Q: What is the target, and where does the binder sit on it?

A: It is a bacterial protein containing a thioredoxin-like fold domain. The site is made mostly of loops, with parts of nearby helices and strands, and offers leucines, exposed backbone and several positively charged side chains. All structures and effects on binding discussed here are computed, not measured.

Q: The target sequence is: MHIEVIGLDPPCVKCNKLLENAKKAVQTLGIDANVEKKWTLSKEIRNKYGLLLSPALVIDGVVVAQGKVYTSKRIASLLS

The starting design, an 82-residue minibinder, is: SEAEAIFLLNYELSQRAINDAMVELGAIEEDLSRRTKRRVVRRARRIFRRRRRRANRRMGGKINREDADEVFDLVASRFMAQ

Here is the predicted structure of the unmutated complex.
Amino acid sequence: MHIEVIGLDPPCVKCNKLLENAKKAVQTLGIDANVEKKWTLSKEIRNKYGLLLSPALVIDGVVVAQGKVYTSKRIASLLS
Amino acid sequence: SEAEAIFLLNYELSQRAINDAMVELGAIEEDLSRRTKRRVVRRARRIFRRRRRRANRRMGGKINREDADEVFDLVASRFMAQ
Repeated sequence: MHIEVIGLDPPCVKCNKLLENAKKAVQTLGIDANVEKKWTLSKEIRNKYGLLLSPALVIDGVVVAQGKVYTSKRIASLLS
Repeated sequence: SEAEAIFLLNYELSQRAINDAMVELGAIEEDLSRRTKRRVVRRARRIFRRRRRRANRRMGGKINREDADEVFDLVASRFMAQ
């Protein structure tokens, strides 16, 4: 399972909160997931997803949220 | 290209301004009312214009004001749709 938290560079408060919430959800569920932080305007992200609203959450290549900070509970629900 | 770099700079400044405005207004909930989103956009526009002027000076006047406002309006419209 691959989770991408996509945000501004340097990161904003909301970007950091979403990353924390994603890591907490993975830890709470005890699942084997790779959580990576990436930049909205990197060539990789623009090529894969276009111009996203930061912060964004991507689960296994699917953009599940953008411009929002999902709670760890909400993210855990999406991972279940 | 230089035009693409300027577009992306304005895109990032717009995103950062909206996010900072949300923090300033305490509008950080997962679901915001349309009225609250409008307040965020209004505050963010002031932040964006100030930061755009600074960025423009740093770039020797290469950031057209009207083009920058168009990028902000694009980002704000997308934020309102969330």

Each step is compared with the best design so far, the baseline. What does the swap Q15L do?

A: It ranks better and becomes the baseline. In the binder's first helix, Gln15 lies against target Leu53 and hydrogen-bonds to the backbone of target Leu52. Leu15 gives up that bond but touches both Leu8 and Leu53 of the target, while binder Tyr11 gains contact with target Leu41. A nonpolar side chain probably suits these leucine surroundings better than an amide.

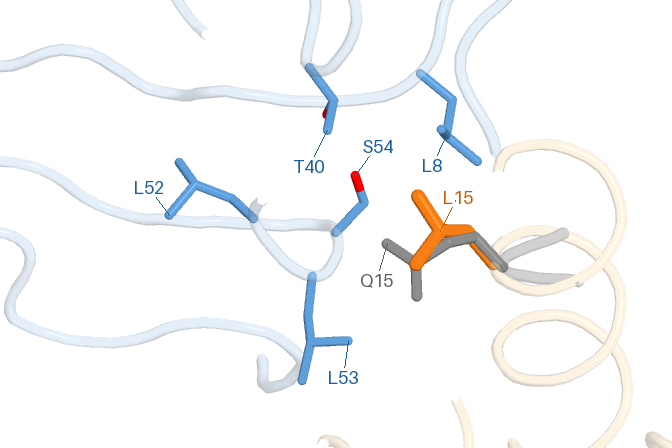
Q15L, with the old side chain in gray, the new one in orange, and target residues including Leu8, Leu52 and Leu53 in blue. Here and below, any dashes link polar atoms that lie close in one sampled model; some don't hold up in repeat predictions, and the text doesn't count them.

Q: What about V75Y, in the third helix?

A: That design is predicted to bind far worse, so Val75 stays. Valine only grazes target Leu53, whereas tyrosine rests against it. Binder Leu8 and Tyr11 pick up contacts with target Leu51 and Thr40, respectively, but Tyr11 loses its hydrogen bond to the Leu51 backbone, and the backbone of binder Gln82 loses its bond to target Lys68. The bulky ring may shift how the binder is seated.

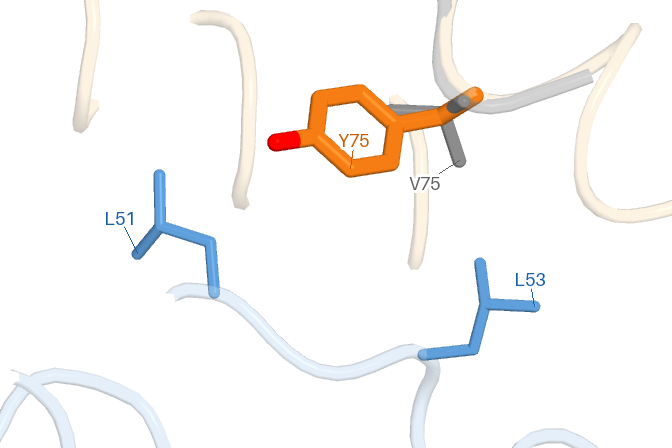
V75Y beside target Leu51 and Leu53.

Q: How does Q82I fare at the binder's C-terminus?

A: It ranks about the same and is not kept. Gln82 touches target Leu53 and Gln66 and bonds through its backbone to target Lys68. Ile82 lacks that bond but lies against target Leu53, Gly67 and Lys68, apparently an even trade.

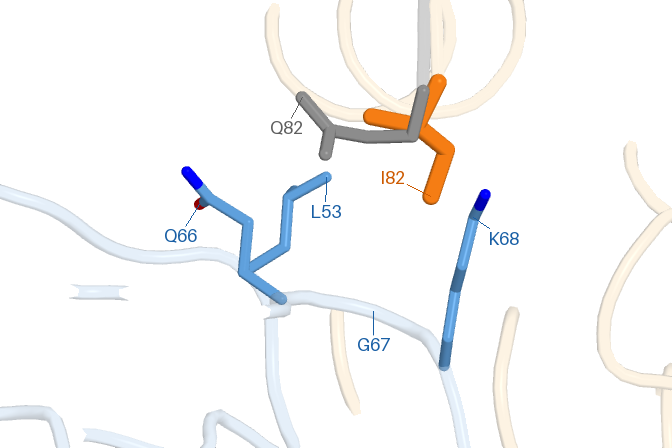
Q82I with target Leu53, Gln66, Gly67 and Lys68.

Q: Back in the first helix, what happens with N19A?

A: This swap is expected to reduce affinity, and the baseline stands. Binder Asn19 fits against target Cys12 and Lys14 and hydrogen-bonds to the backbone of target Ser54. Alanine retains only the Cys12 contact, which suggests that the reach and polar end of asparagine are useful here.

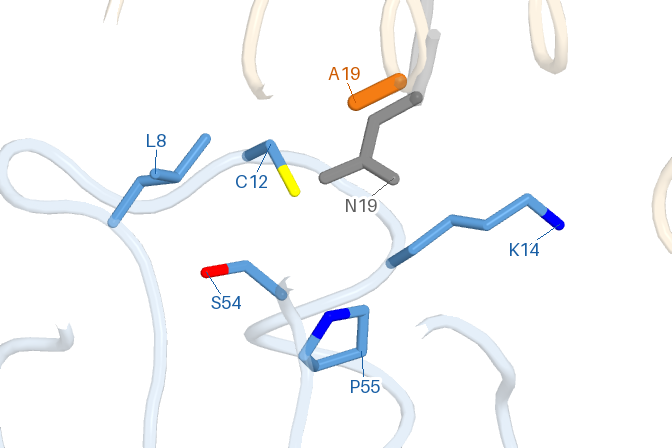
N19A near target Cys12, Lys14 and Ser54.

Q: And Y11G?

A: It ranks far worse and is dropped. Binder Tyr11 sets its ring against target Leu41 and Leu51 and hydrogen-bonds to the target backbone at Leu51 and Leu52. With glycine, the binder cannot be placed reliably, so there are no new contacts to describe. Losing the side chain probably removes an anchor, and glycine may also destabilize the helix.

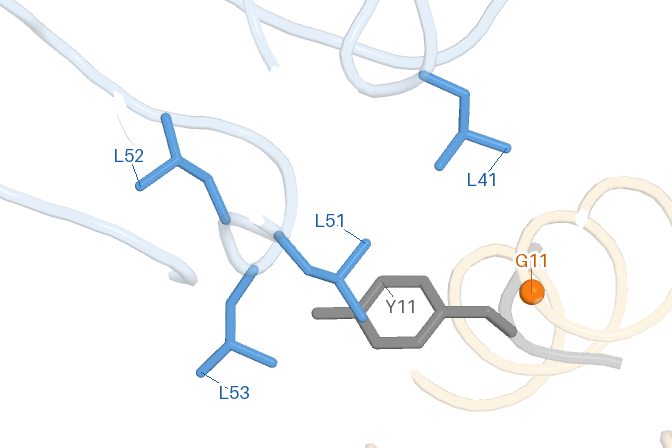
Y11G with target Leu41, Leu51, Leu52 and Leu53.

Q: What comes of the paired swap L15Q/N19D?

A: Predicted binding is far worse, and neither change is carried forward. Gln15 touches target Leu53 and Ser54 and bonds to the Ser54 backbone, but loses leucine's contact with target Leu8. Asp19 forms a salt bridge with target Lys14 and lacks asparagine's bond to Ser54. Elsewhere, binder Ile28 reaches Lys14, and binder Tyr11 parts from target Leu41. Undoing Q15L plausibly explains some of the loss, but the share due to aspartate cannot be separated.

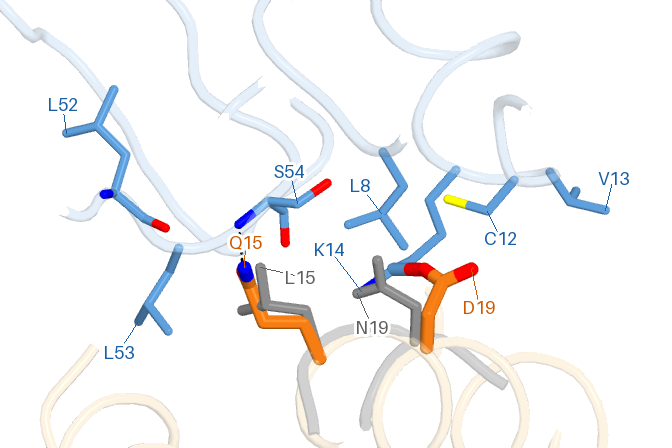
L15Q/N19D among target Leu8, Cys12, Lys14, Leu53 and Ser54.

Q: What does F79W do in the third helix?

A: It is expected to enhance affinity, and Trp79 joins the baseline. Phe79 makes only glancing contact with target Leu53 and Gly67. Tryptophan settles against Gly67 and hydrogen-bonds to its backbone. Glycine leaves the main chain accessible, which likely suits a broad ring with an NH donor that phenylalanine lacks.

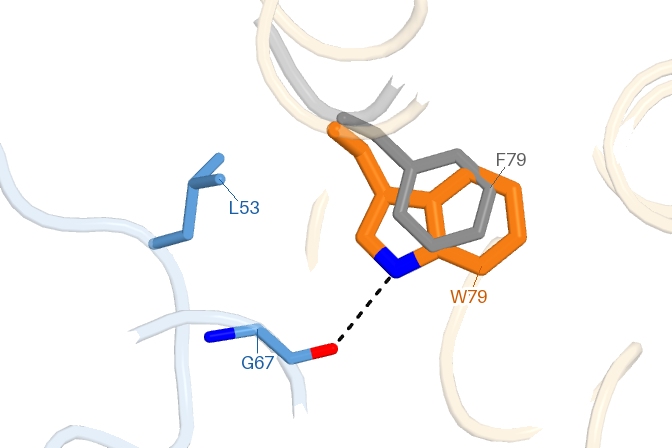
F79W next to target Leu53 and Gly67.

Q: How about M22Q/R51E?

A: The pair ranks better, and both swaps are carried forward. In the first helix, Gln22 keeps methionine's contact with target Lys14 and adds a hydrogen bond to it. Binder Asn19 now bonds to that lysine too, binder Ile28 touches it, and binder Val23 meets target Val13. Binder Arg16 loses a bond to the backbone of target Asp9 and its packing against target Pro10.

Binder position 51, in the second helix, has no lasting contact with the target as either arginine or glutamate. The amides around Lys14 offer a plausible explanation, but reducing the binder's positive charge could also help, and this step isolates neither swap.

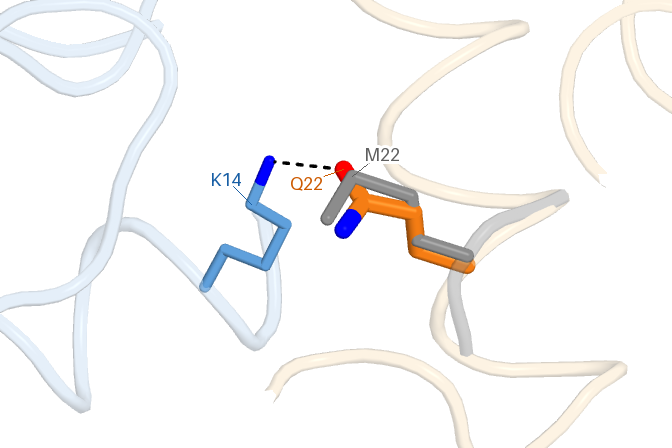
M22Q beside target Lys14.

Q: Does Q82E change anything?

A: Predicted affinity stays about level, so Gln82 remains. Glutamate preserves the contact with target Leu53 and the backbone bond to target Lys68, and also touches target Gln66. A bond made by the main chain needs no particular side chain, which may contribute to the tolerance.

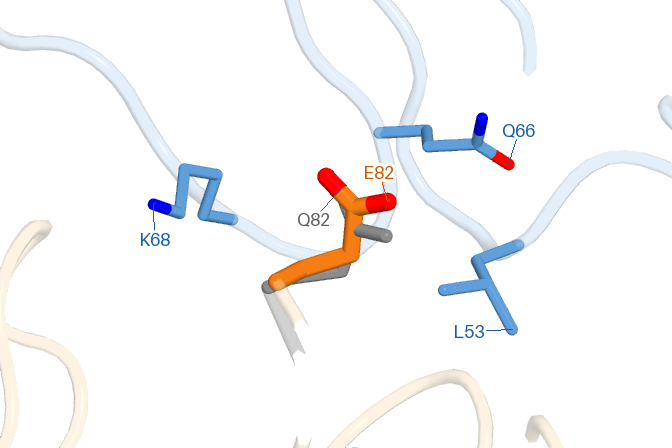
Q82E with target Leu53, Gln66 and Lys68.

Q: What is the result of Y11W?

A: It ranks roughly even with the baseline, which keeps Tyr11. Tryptophan still lies against target Leu51 and bonds to the backbone of target Leu52, though it lacks tyrosine's Leu41 contact and Leu51 backbone bond. Set beside the glycine result, this suggests that a large aromatic side chain able to donate a hydrogen bond is enough.

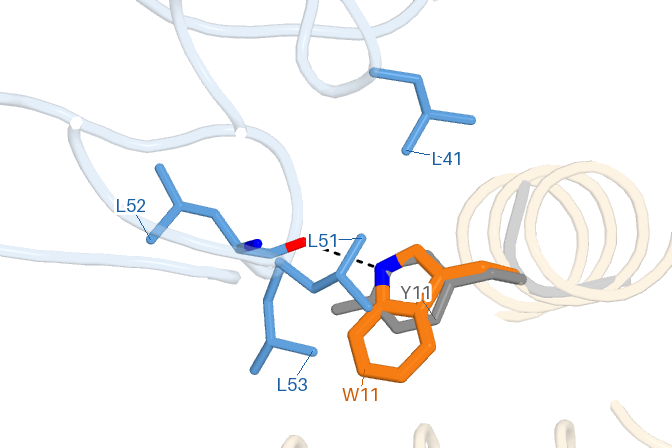
Y11W among target Leu41, Leu51, Leu52 and Leu53.

Q: And Q22E?

A: It is predicted to bind about as well, and Gln22 stays. Both side chains rest against target Lys14, with a salt bridge replacing glutamine's hydrogen bond. The extra attraction may be offset by the cost of drawing a charged group away from water.

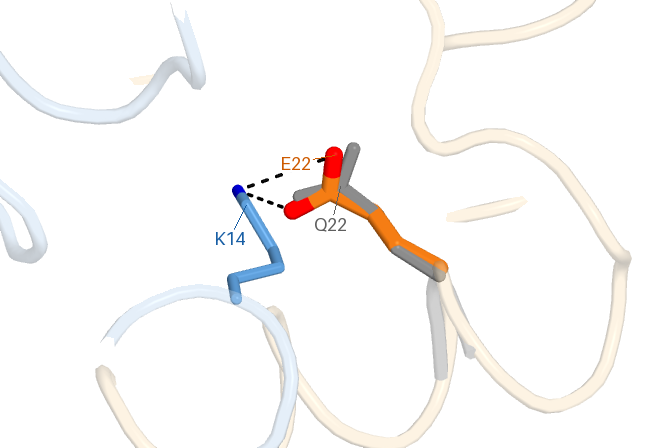
Q22E next to target Lys14.

Q: How does N19W compare?

A: A large reduction in affinity is expected, so the baseline holds. Trp19 still touches target Cys12 and Lys14 but loses asparagine's hydrogen bond to the lysine. Binder Gln22 and Ile28 also stop packing against Lys14, and binder Val23 leaves target Val13. The ring seems too large, pushing the neighboring stretch of binder away.

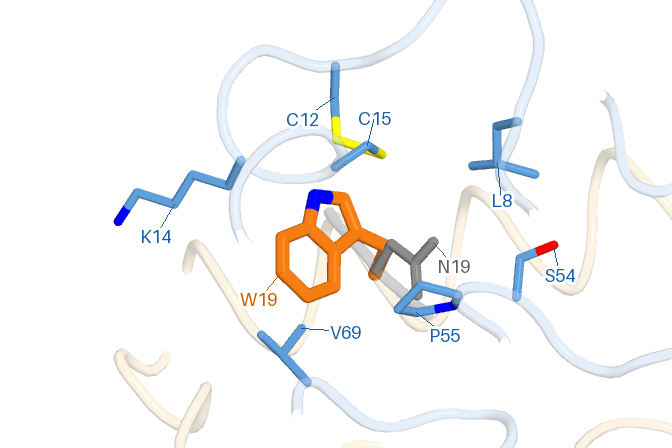
N19W surrounded by target Cys12, Lys14, Cys15, Ser54 and Pro55.

Q: What about R16K, also in the first helix?

A: The ranking is essentially unchanged, and the swap is not adopted. Lysine keeps arginine's contact with target Leu8 but not its bond to the backbone of target Pro10. Meanwhile, binder Glu12 gains a hydrogen bond to target Trp39. Either these changes balance or neither matters much.

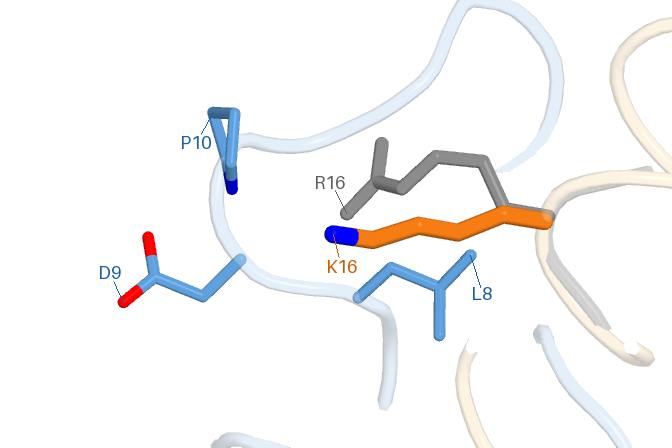
R16K with target Leu8, Asp9 and Pro10.

Q: What happens with L15Y/W79V?

A: That combination ranks far worse, leaving Leu15 and Trp79 in place. Tyr15 touches target Leu53 but no longer target Leu8. Val79 makes no consistent contact, so the interactions with target Gly67 disappear. Binder Glu30 stops packing against target Arg74, and binder Gln82 exchanges its bond to target Lys68 for one to the backbone of target Gln66. Both swaps remove residues favored earlier, and either or both could account for the drop.

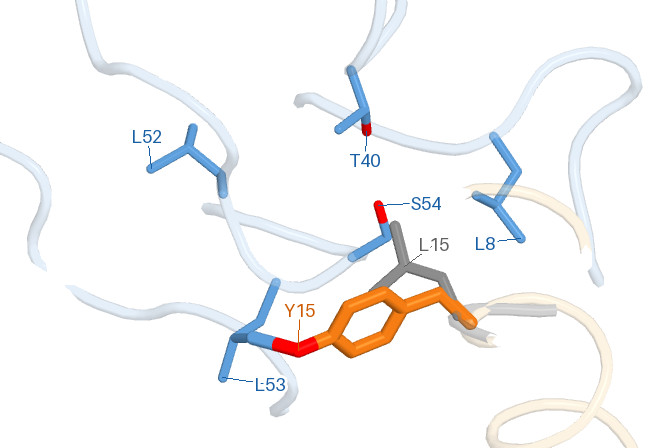
L15Y near target Leu8, Thr40, Leu52 and Leu53.

Q: And Y11W/R16H together?

A: Little change in affinity is expected, and the baseline is retained. Trp11 again keeps the contact with target Leu51 and the bond to the Leu52 backbone. His16 lies against target Leu8 and Pro10 and bonds to the backbone of Asp9 instead of Pro10. Binder Leu8 gains contact with target Leu51, while binder Glu12 reaches target Leu8 and bonds to the Asp9 backbone. As with the single swaps, these positions seem to allow alternative arrangements of similar value.

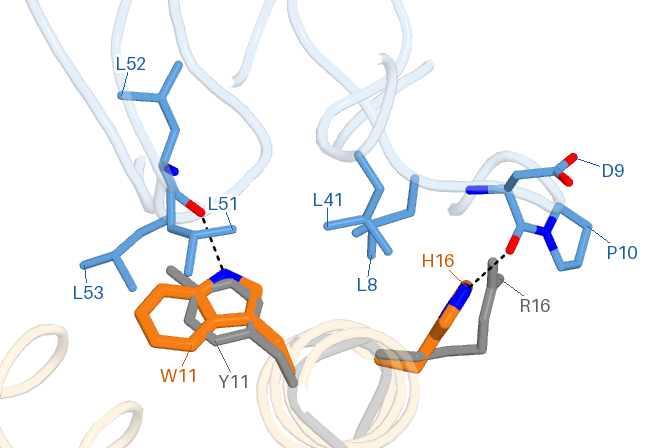
Y11W/R16H with target Leu8, Asp9, Pro10, Leu51 and Leu52.

Q: What does E30W do in the loop after the first helix?

A: It ranks on a par with the baseline and is not kept. Glu30 lies against target Tyr70 and Arg74, forms a salt bridge with that arginine and bonds to the backbone of target Thr71. Tryptophan keeps only the packing, and binder Ile28 loses touch with target Lys14. The contacts do not explain why these losses cost so little.

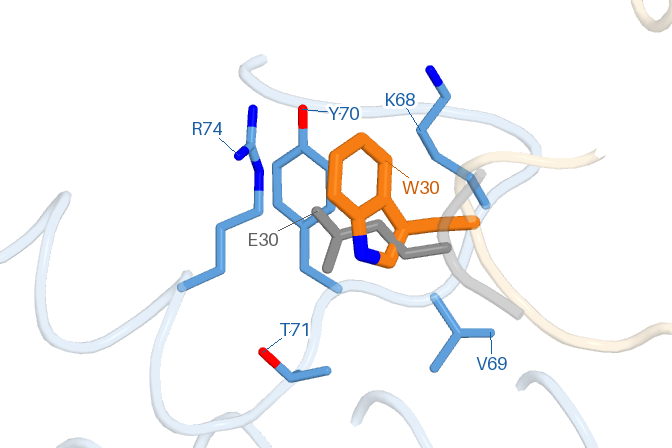
E30W beside target Tyr70, Thr71 and Arg74.

Q: Which design is best overall?

A: The one carrying Q15L/M22Q/R51E/F79W, which is predicted to bind far better than the start. Its sequence is: SEAEAIFLLNYELSLRAINDAQVELGAIEEDLSRRTKRRVVRRARRIFRRERRRANRRMGGKINREDADEVFDLVASRWMAQ

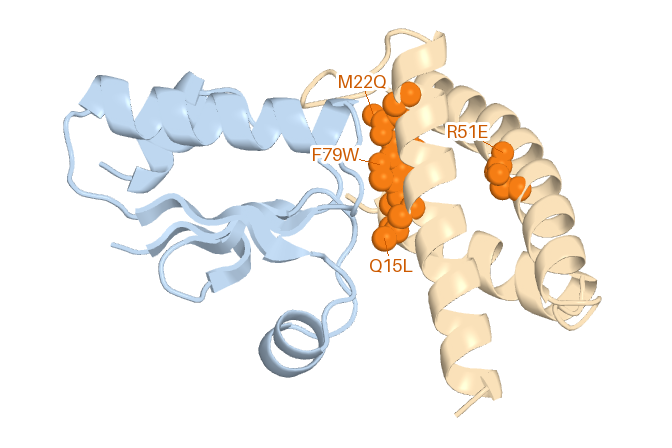
The whole final complex, with the target in pale blue, the binder in pale orange and the side chains changed by Q15L/M22Q/R51E/F79W as orange spheres.

Q: So what does this target want from a binder?

A: The predictions favor a first helix that covers the target's leucines, with a hydrogen-bonding aromatic, tyrosine or tryptophan, at binder position 11 and leucine at 15. Around target Lys14, they favor a compact asparagine at binder position 19 and accept glutamine or glutamate at 22, although the gain with Gln22 appears only together with Glu51. In the third helix, they favor Trp79 against the backbone of target Gly67, and the small valine over tyrosine at 75. Binder positions 16, 30 and 82 tolerate the alternatives tried.

The changes to avoid are stripping the side chain from position 11, shrinking Asn19 to alanine, and putting a large ring at 19 or 75. The pairs L15Q/N19D and L15Y/W79V are also strongly disfavored. An added salt bridge to target Lys14 brings no predicted gain in the designs tried, so fit to the local surface appears to be a better guide than charge pairing alone.